Researcher: The target is a GatB/YqeY domain-containing protein from a Chloroflexia bacterium, and the starting design is a 63-residue minibinder.

Target: MSNQTRGTGTIAARLTEDMKEAMRSGDTVSRDTLRYLLAGLKNATIANGGTLDEDGERASLSRQAKQFRQSIEQFEAAGRDDLAGREKGQLQVLERYLPAGIDDDALRTLVTAVADEVGATGPKDMKSVMPVALERAGEGADGRRVNAIVREILAARS

Starting design: MKPLAEMTDAERDRVLRPRVKEFIRANIPHVDPDKVDDGLFDHLLQQFALEGGVDEYDREARA

How does it sit?

Modeller: The binder's first helix and following loop use F23, N27, I28, H30 and V31 to cover the target from Q74 to L83. Its second helix, from L40 to E51, lies across the target's Y36, Q67 to S71, R86, E87 and Q90. These structures, and every outcome we discuss, are computed rather than measured.

Researcher: Call the best design so far the template. Its loop residue V31 rests against the target's Q74. True or false: V31S is predicted to favor binding.

Modeller: False; it is predicted to disfavor it. Serine hydrogen-bonds to Q74, but the binder's I28 loses contact with the target's A78, and H30 no longer nestles against Q74. Valine's bulk probably helps seat the loop.

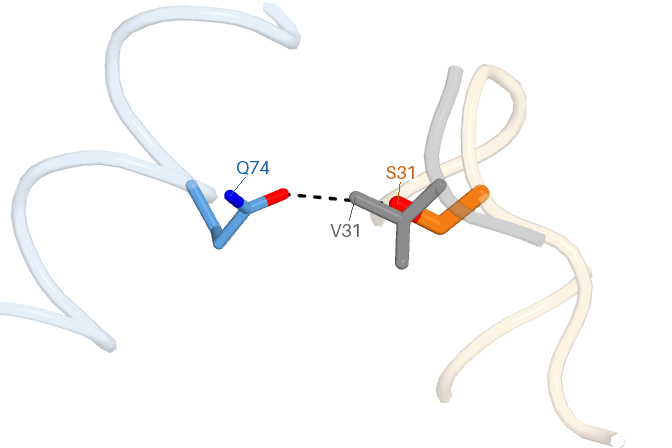
V31S beside the target's Q74, with the old side chain gray, the new one orange and target residues blue. In every panel, a dashed line is a polar contact in that particular model; the text follows the consensus of the predictions, so the two can differ.

Researcher: In the binder's second helix, Q46 leans on the target's Y36. In which direction does Q46F push predicted binding?

Modeller: Upward, and this variant becomes the template. F46 touches the target's D32 as well as Y36. The binder's Q47 gains hydrogen bonds to the target's R86, though H43 loses its bond to Y36. A broad nonpolar ring probably covers this patch better than a flexible amide.

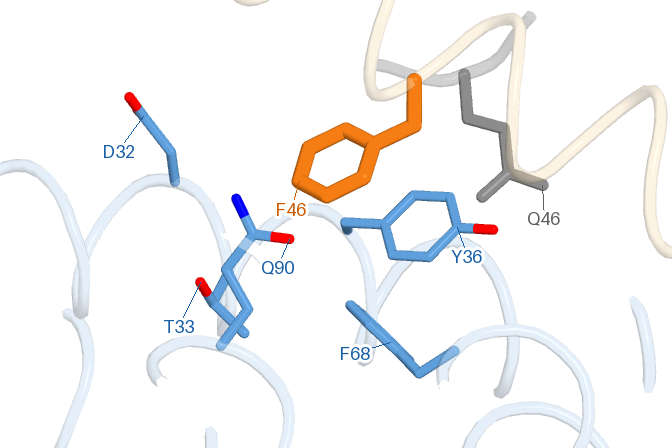
Q46F with the target's D32, T33, Y36, F68 and Q90.

Researcher: Along that helix, F46 now meets the target's D32 and Y36, and L50 its D32 and R86. Do F46E and L50I together improve predicted binding?

Modeller: No, it gets worse. E46 keeps only Y36, while I50 touches D32, R35 and Y36. Trading the ring for a negative charge near the acidic D32 is a plausible cause, but the replacements aren't separated.

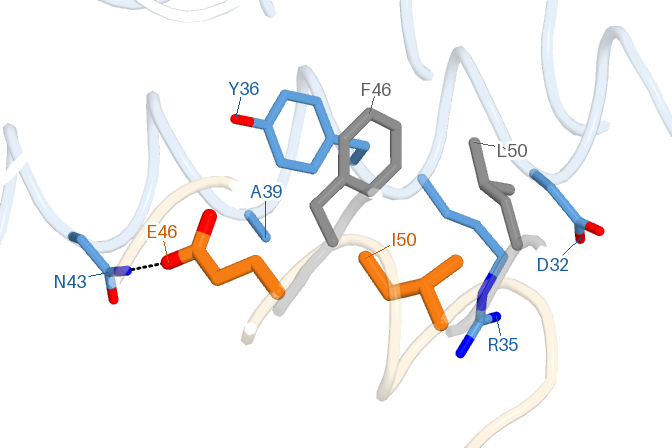
L50I and F46E with the target's D32, R35, Y36, A39 and N43, the old binder overlaid on the new pose.

Researcher: The binder's P29 grazes the target's A78, G39 grazes Q67, and E51 forms a salt bridge with R86. Is the P29Y, G39N, E51M variant predicted to bind worse than the template?

Modeller: Yes, it is. Y29 settles against A78, N39 against Q67, and M51 against L83 and R86. However, the salt bridge goes, as do the bonds from the binder's Q47 to R86. Leaving that arginine short of polar partners may outweigh the added contact.

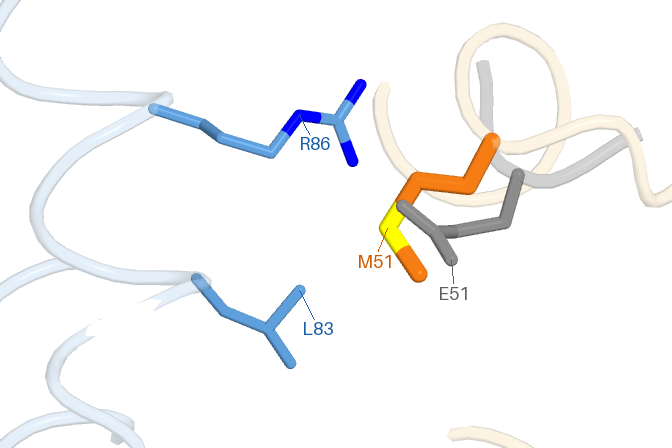
E51M with the target's L83 and R86.

Researcher: D9, in the binder's first helix, has no lasting contact. H43, in the second, touches the target's Q67 and F68 and hydrogen-bonds to E87. True or false: D9E with H43V should favor binding in the model.

Modeller: True, and both enter the template. V43 fits against the target's Q67, F68 and S71, with a backbone hydrogen bond to Y36, and the binder's F46 now reaches T33 and F68 too. E9 only brushes the target's N43. I suspect compact valine lets the helix settle closer, though it isn't tried alone.

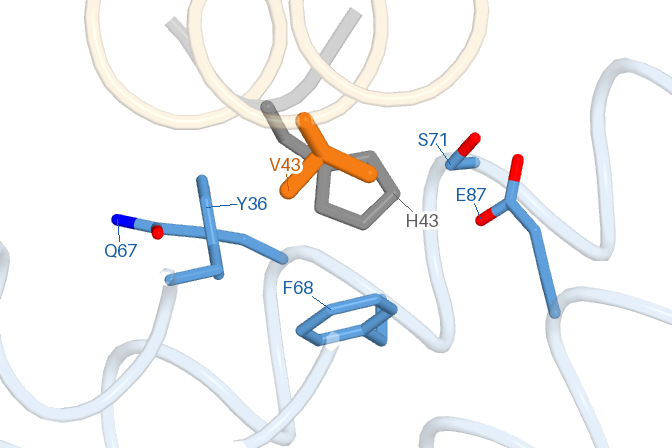
H43V with the target's Y36, Q67, F68, S71 and E87.

Researcher: Early in the binder's second helix, L40 lies against the target's Q70 and S71, and D42 skims Y36. Which way do L40N and D42L move predicted binding?

Modeller: Nowhere much, so the template stays. N40 keeps Q70 and hydrogen-bonds to Q74, while the binder's H30 loses its own bond to Q74, perhaps an even trade. L42 remains at the fringe of Y36.

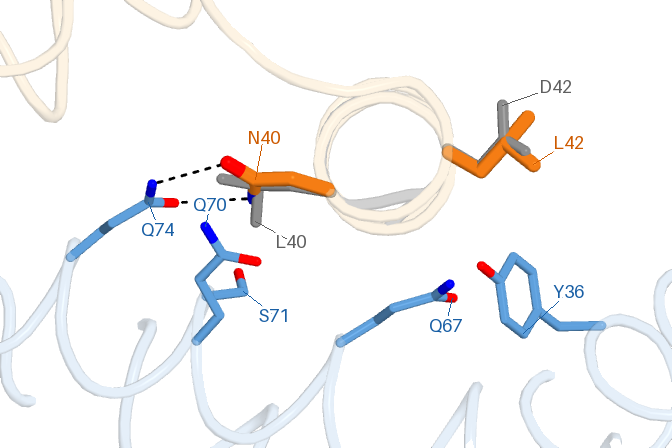
L40N and D42L with the target's Y36, Q67, Q70, S71 and Q74.

Researcher: Does D42L alone, at that glancing contact with the target's Y36, improve predicted binding?

Modeller: No, it stays about the same, and isn't kept. Leucine hardly reaches Y36 either, so a greasy side chain apparently finds little to bury here.

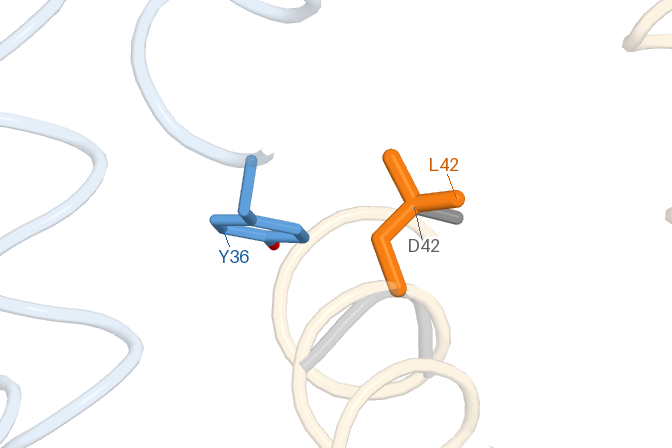
D42L beside the target's Y36.

Researcher: The binder's E9 brushes the target's N43, N27 hydrogen-bonds to R80, and F46 spans D32, T33, Y36, F68 and Q90. Is the E9K, N27W, F46S variant expected to bind worse than the template?

Modeller: Yes, far worse. No reliable bound arrangement emerges, so I can't describe new contacts. Serine couldn't fill the ring's space, and tryptophan is a poor substitute for a small amide beside R80, but the blame can't be divided.

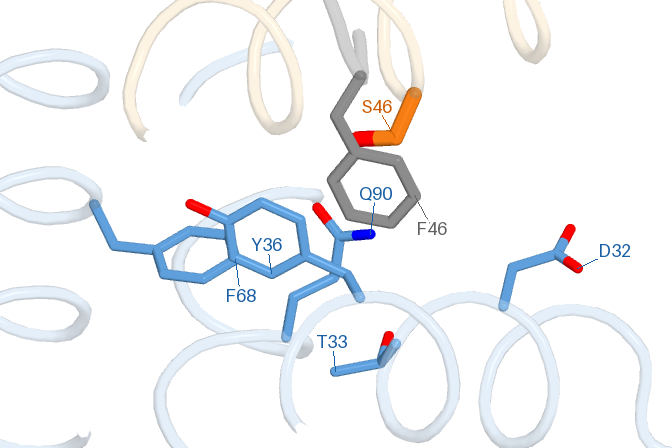
F46S with the target's D32, T33, Y36, F68 and Q90.

Researcher: The binder's D42 still skims the target's Y36, E51 touches L83 and pairs with R86, and V54, in the third helix, has no stable contact. True or false: D42S, E51N and V54A together are predicted to favor binding.

Modeller: True, and all are carried forward. S42 hydrogen-bonds to Y36. N51 and the backbone of the binder's L50 bond to R86, while Q47 lets go of it. A54 stays clear of the target. Short polar groups may suit these edges, and the salt bridge seems dispensable, though no single replacement can claim the gain.

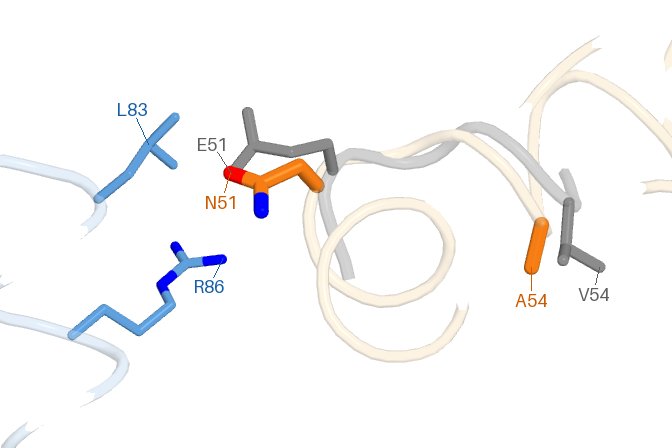
E51N and V54A with the target's L83 and R86.

Researcher: The binder's H30 bonds to the target's Q74 and touches A77 and A78. L40 meets Q70 and S71, and V43 sits against Q67, F68 and S71. Where do H30E, L40N and V43I push predicted binding?

Modeller: Sharply downward, and the binder shifts. E30 lands by the target's R24, N40 by M19, R31 and R35, and I43 by M19, R35, L38 and A39. Since L40N was tolerated earlier, I suspect the lost histidine or the extra bulk at 43.

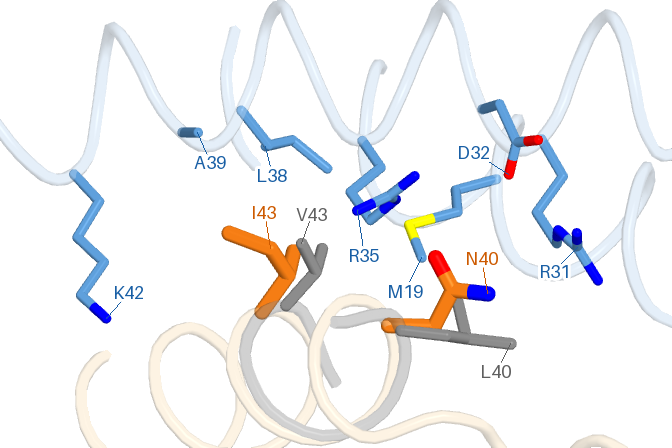
V43I and L40N with the target's M19, R31, D32, R35, L38, A39 and K42, the old binder overlaid on the new pose.

Researcher: The binder's E9 grazes the target's A39 and N43, S42 bonds to Y36, and F46 covers D32, T33, Y36 and F68. Do E9Q, S42G and F46L improve predicted binding?

Modeller: No, it drops. Q9 touches A39, but glycine has no hydroxyl for Y36, and L46 misses T33. The binder's R12 also comes near the target's R35, a like charge. Any of these could contribute.

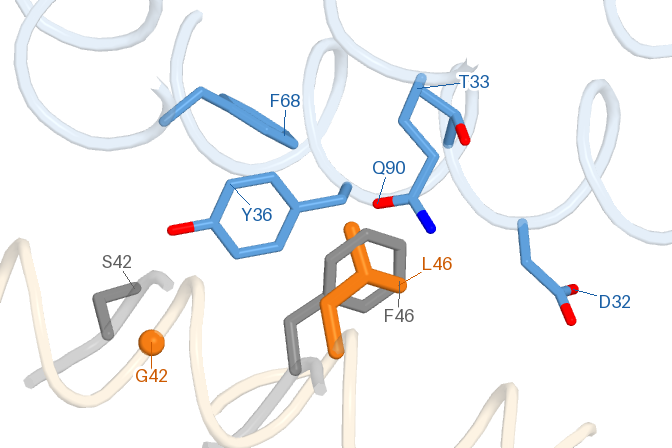
F46L and S42G with the target's D32, T33, Y36, F68 and Q90.

Researcher: In the binder's second helix, G39 hardly reaches the target's Q67, while Q47 touches F75 and E87 and bonds to Q90. Is the G39S, Q47N variant predicted to bind worse than the template?

Modeller: Yes. S39 hydrogen-bonds to Q67, and N47 to E87 and Q90, but N47 loses F75, and the binder's V43 loses its backbone bond to Y36. The new bonds may come at the price of a less well seated helix.

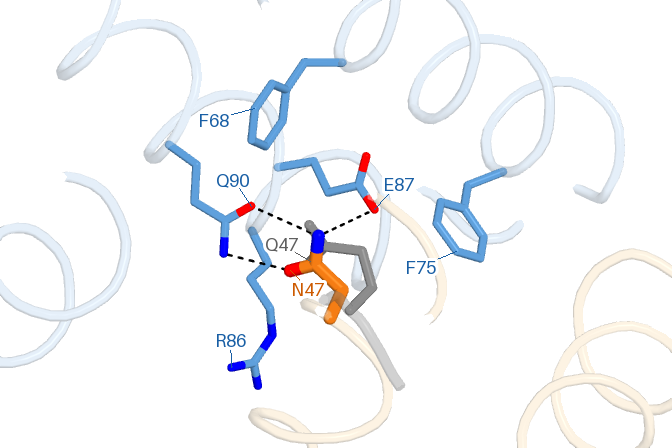
Q47N with the target's F68, F75, R86, E87 and Q90.

Researcher: The binder's F23 rests on the target's F75, P29 grazes A78, and L40 meets Q70 and S71. True or false: F23W, P29K and L40P would favor modelled binding.

Modeller: False; they strongly disfavor it. W23 makes no lasting contact, K29 just reaches the target's R80, and the binder's N27 and I28 lose contacts. P40 keeps Q70 and S71, though proline can strain a helix. Losing the aromatic pairing with F75 may loosen the loop.

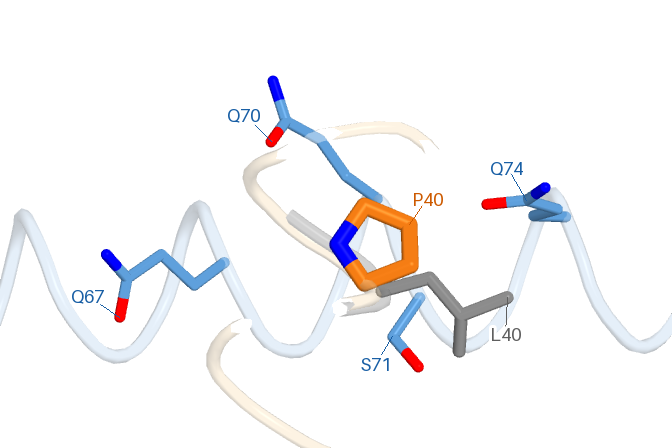
L40P with the target's Q67, Q70, S71 and Q74, the old binder overlaid on the new pose.

Researcher: A5, in the binder's opening loop, has no regular target contact. In which direction does A5S push predicted binding?

Modeller: It stays about level, and the template is unchanged. Serine also sits away from the target. The backbone bond from the binder's L50 to the target's R86 disappears, suggesting that bond matters little.

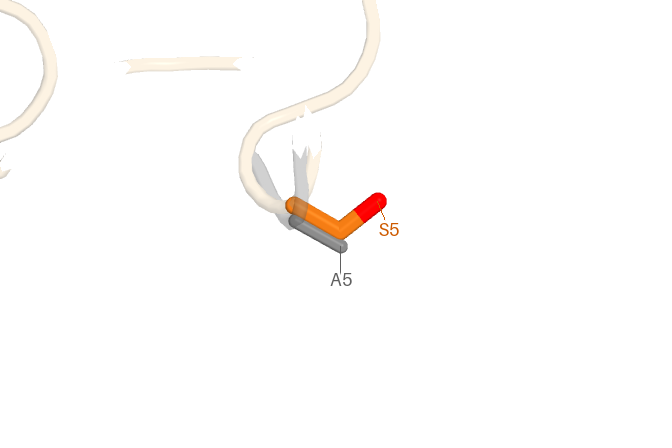
A5S, with no target residue near enough to draw.

Researcher: The binder's F23 meets the target's F75, and F46 covers D32, T33, Y36 and F68. Do F23N and F46Y improve predicted binding?

Modeller: No, it weakens. N23 loses F75. Y46 keeps Y36 and hydrogen-bonds to the backbone of D32 and T33, but loses F68, and the binder's V43 slips from S71. Both sites may prefer a plain phenyl ring, though this variant can't separate them.

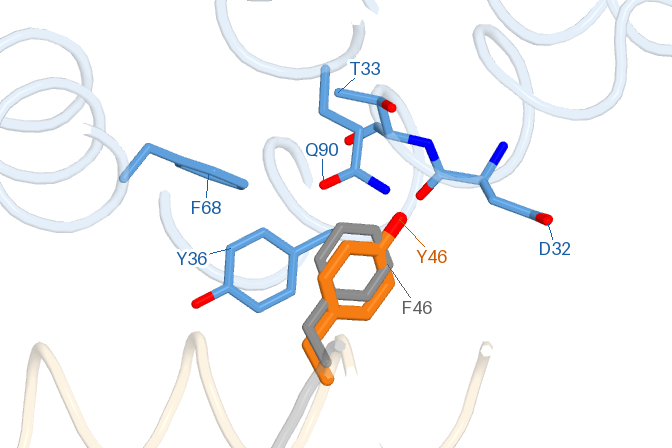
F46Y with the target's D32, T33, Y36, F68 and Q90.

Researcher: The binder's P29 skims the target's A78, and V43 sits against Q67, F68 and S71. Is the P29Y, V43F variant predicted to bind worse than the template?

Modeller: Yes, much worse, with no dependable placement on the target. An earlier variant containing P29Y still docked, so crowding by the ring at 43 is the likelier explanation.

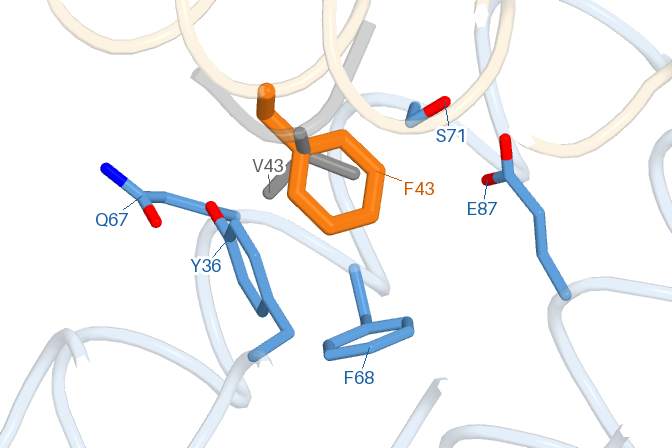
V43F with the target's Y36, Q67, F68, S71 and E87.

Researcher: The binder's A5 is off the interface, I28 touches the target's Q74, F75 and A78, and V43 meets Q67, F68 and S71. True or false: A5S, I28L and V43H are predicted to favor binding.

Modeller: False; they disfavor it. L28 misses A78. H43 regains the bond to the target's E87, but the binder's S42 loses its bond to Y36, and F46 loses F68. A5S was neutral alone, which points to the other replacements; histidine may hold the helix away.

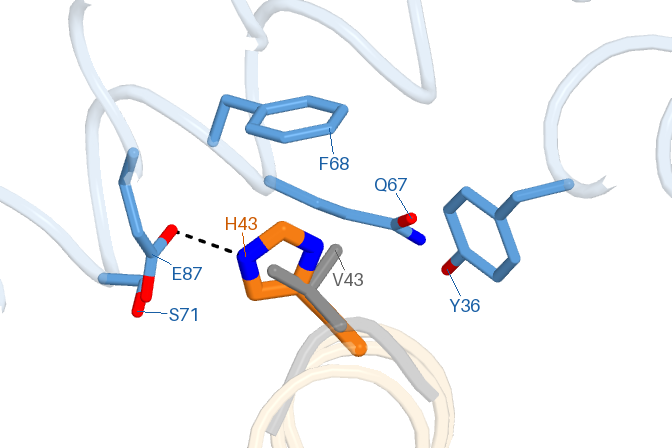
V43H with the target's Y36, Q67, F68, S71 and E87.

Researcher: Which design comes out best overall?

Modeller: The template carrying D9E, D42S, H43V, Q46F, E51N and V54A. It is predicted to bind far better than the start, with a confidently modelled interface.

Final design: MKPLAEMTEAERDRVLRPRVKEFIRANIPHVDPDKVDDGLFSVLLFQFALNGGADEYDREARA

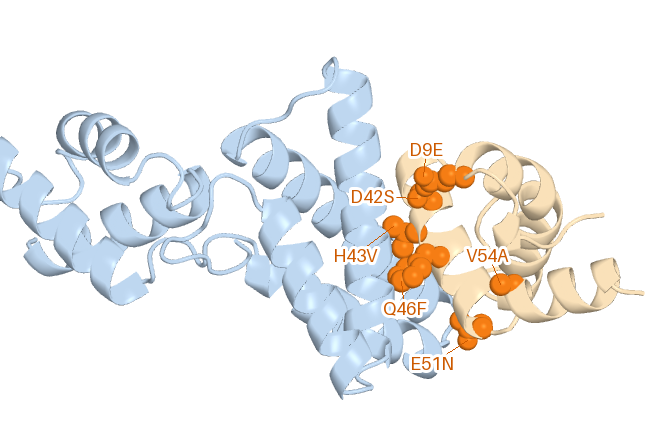
The final complex, with the target pale blue, the binder pale orange and side chains that differ from the start as orange spheres.

Researcher: What does this target want from a binder?

Modeller: The predictions favor phenylalanine at binder position 46, over the target's D32, T33, Y36 and F68, and compact valine at 43, against Q67, F68 and S71. Around these they favor polar partners: S42 for the target's Y36, Q47 for Q90 and N51 for R86. They also favor keeping the binder's F23, I28, H30 and V31 around the target's Q74 to A78, with N27 bonded to R80.

Many of these preferences are inferred from combined replacements. With that caution, the predictions argue against bulk at 43, a smaller or more polar residue at 46, and new hydrogen bonds bought at the cost of close nonpolar contact.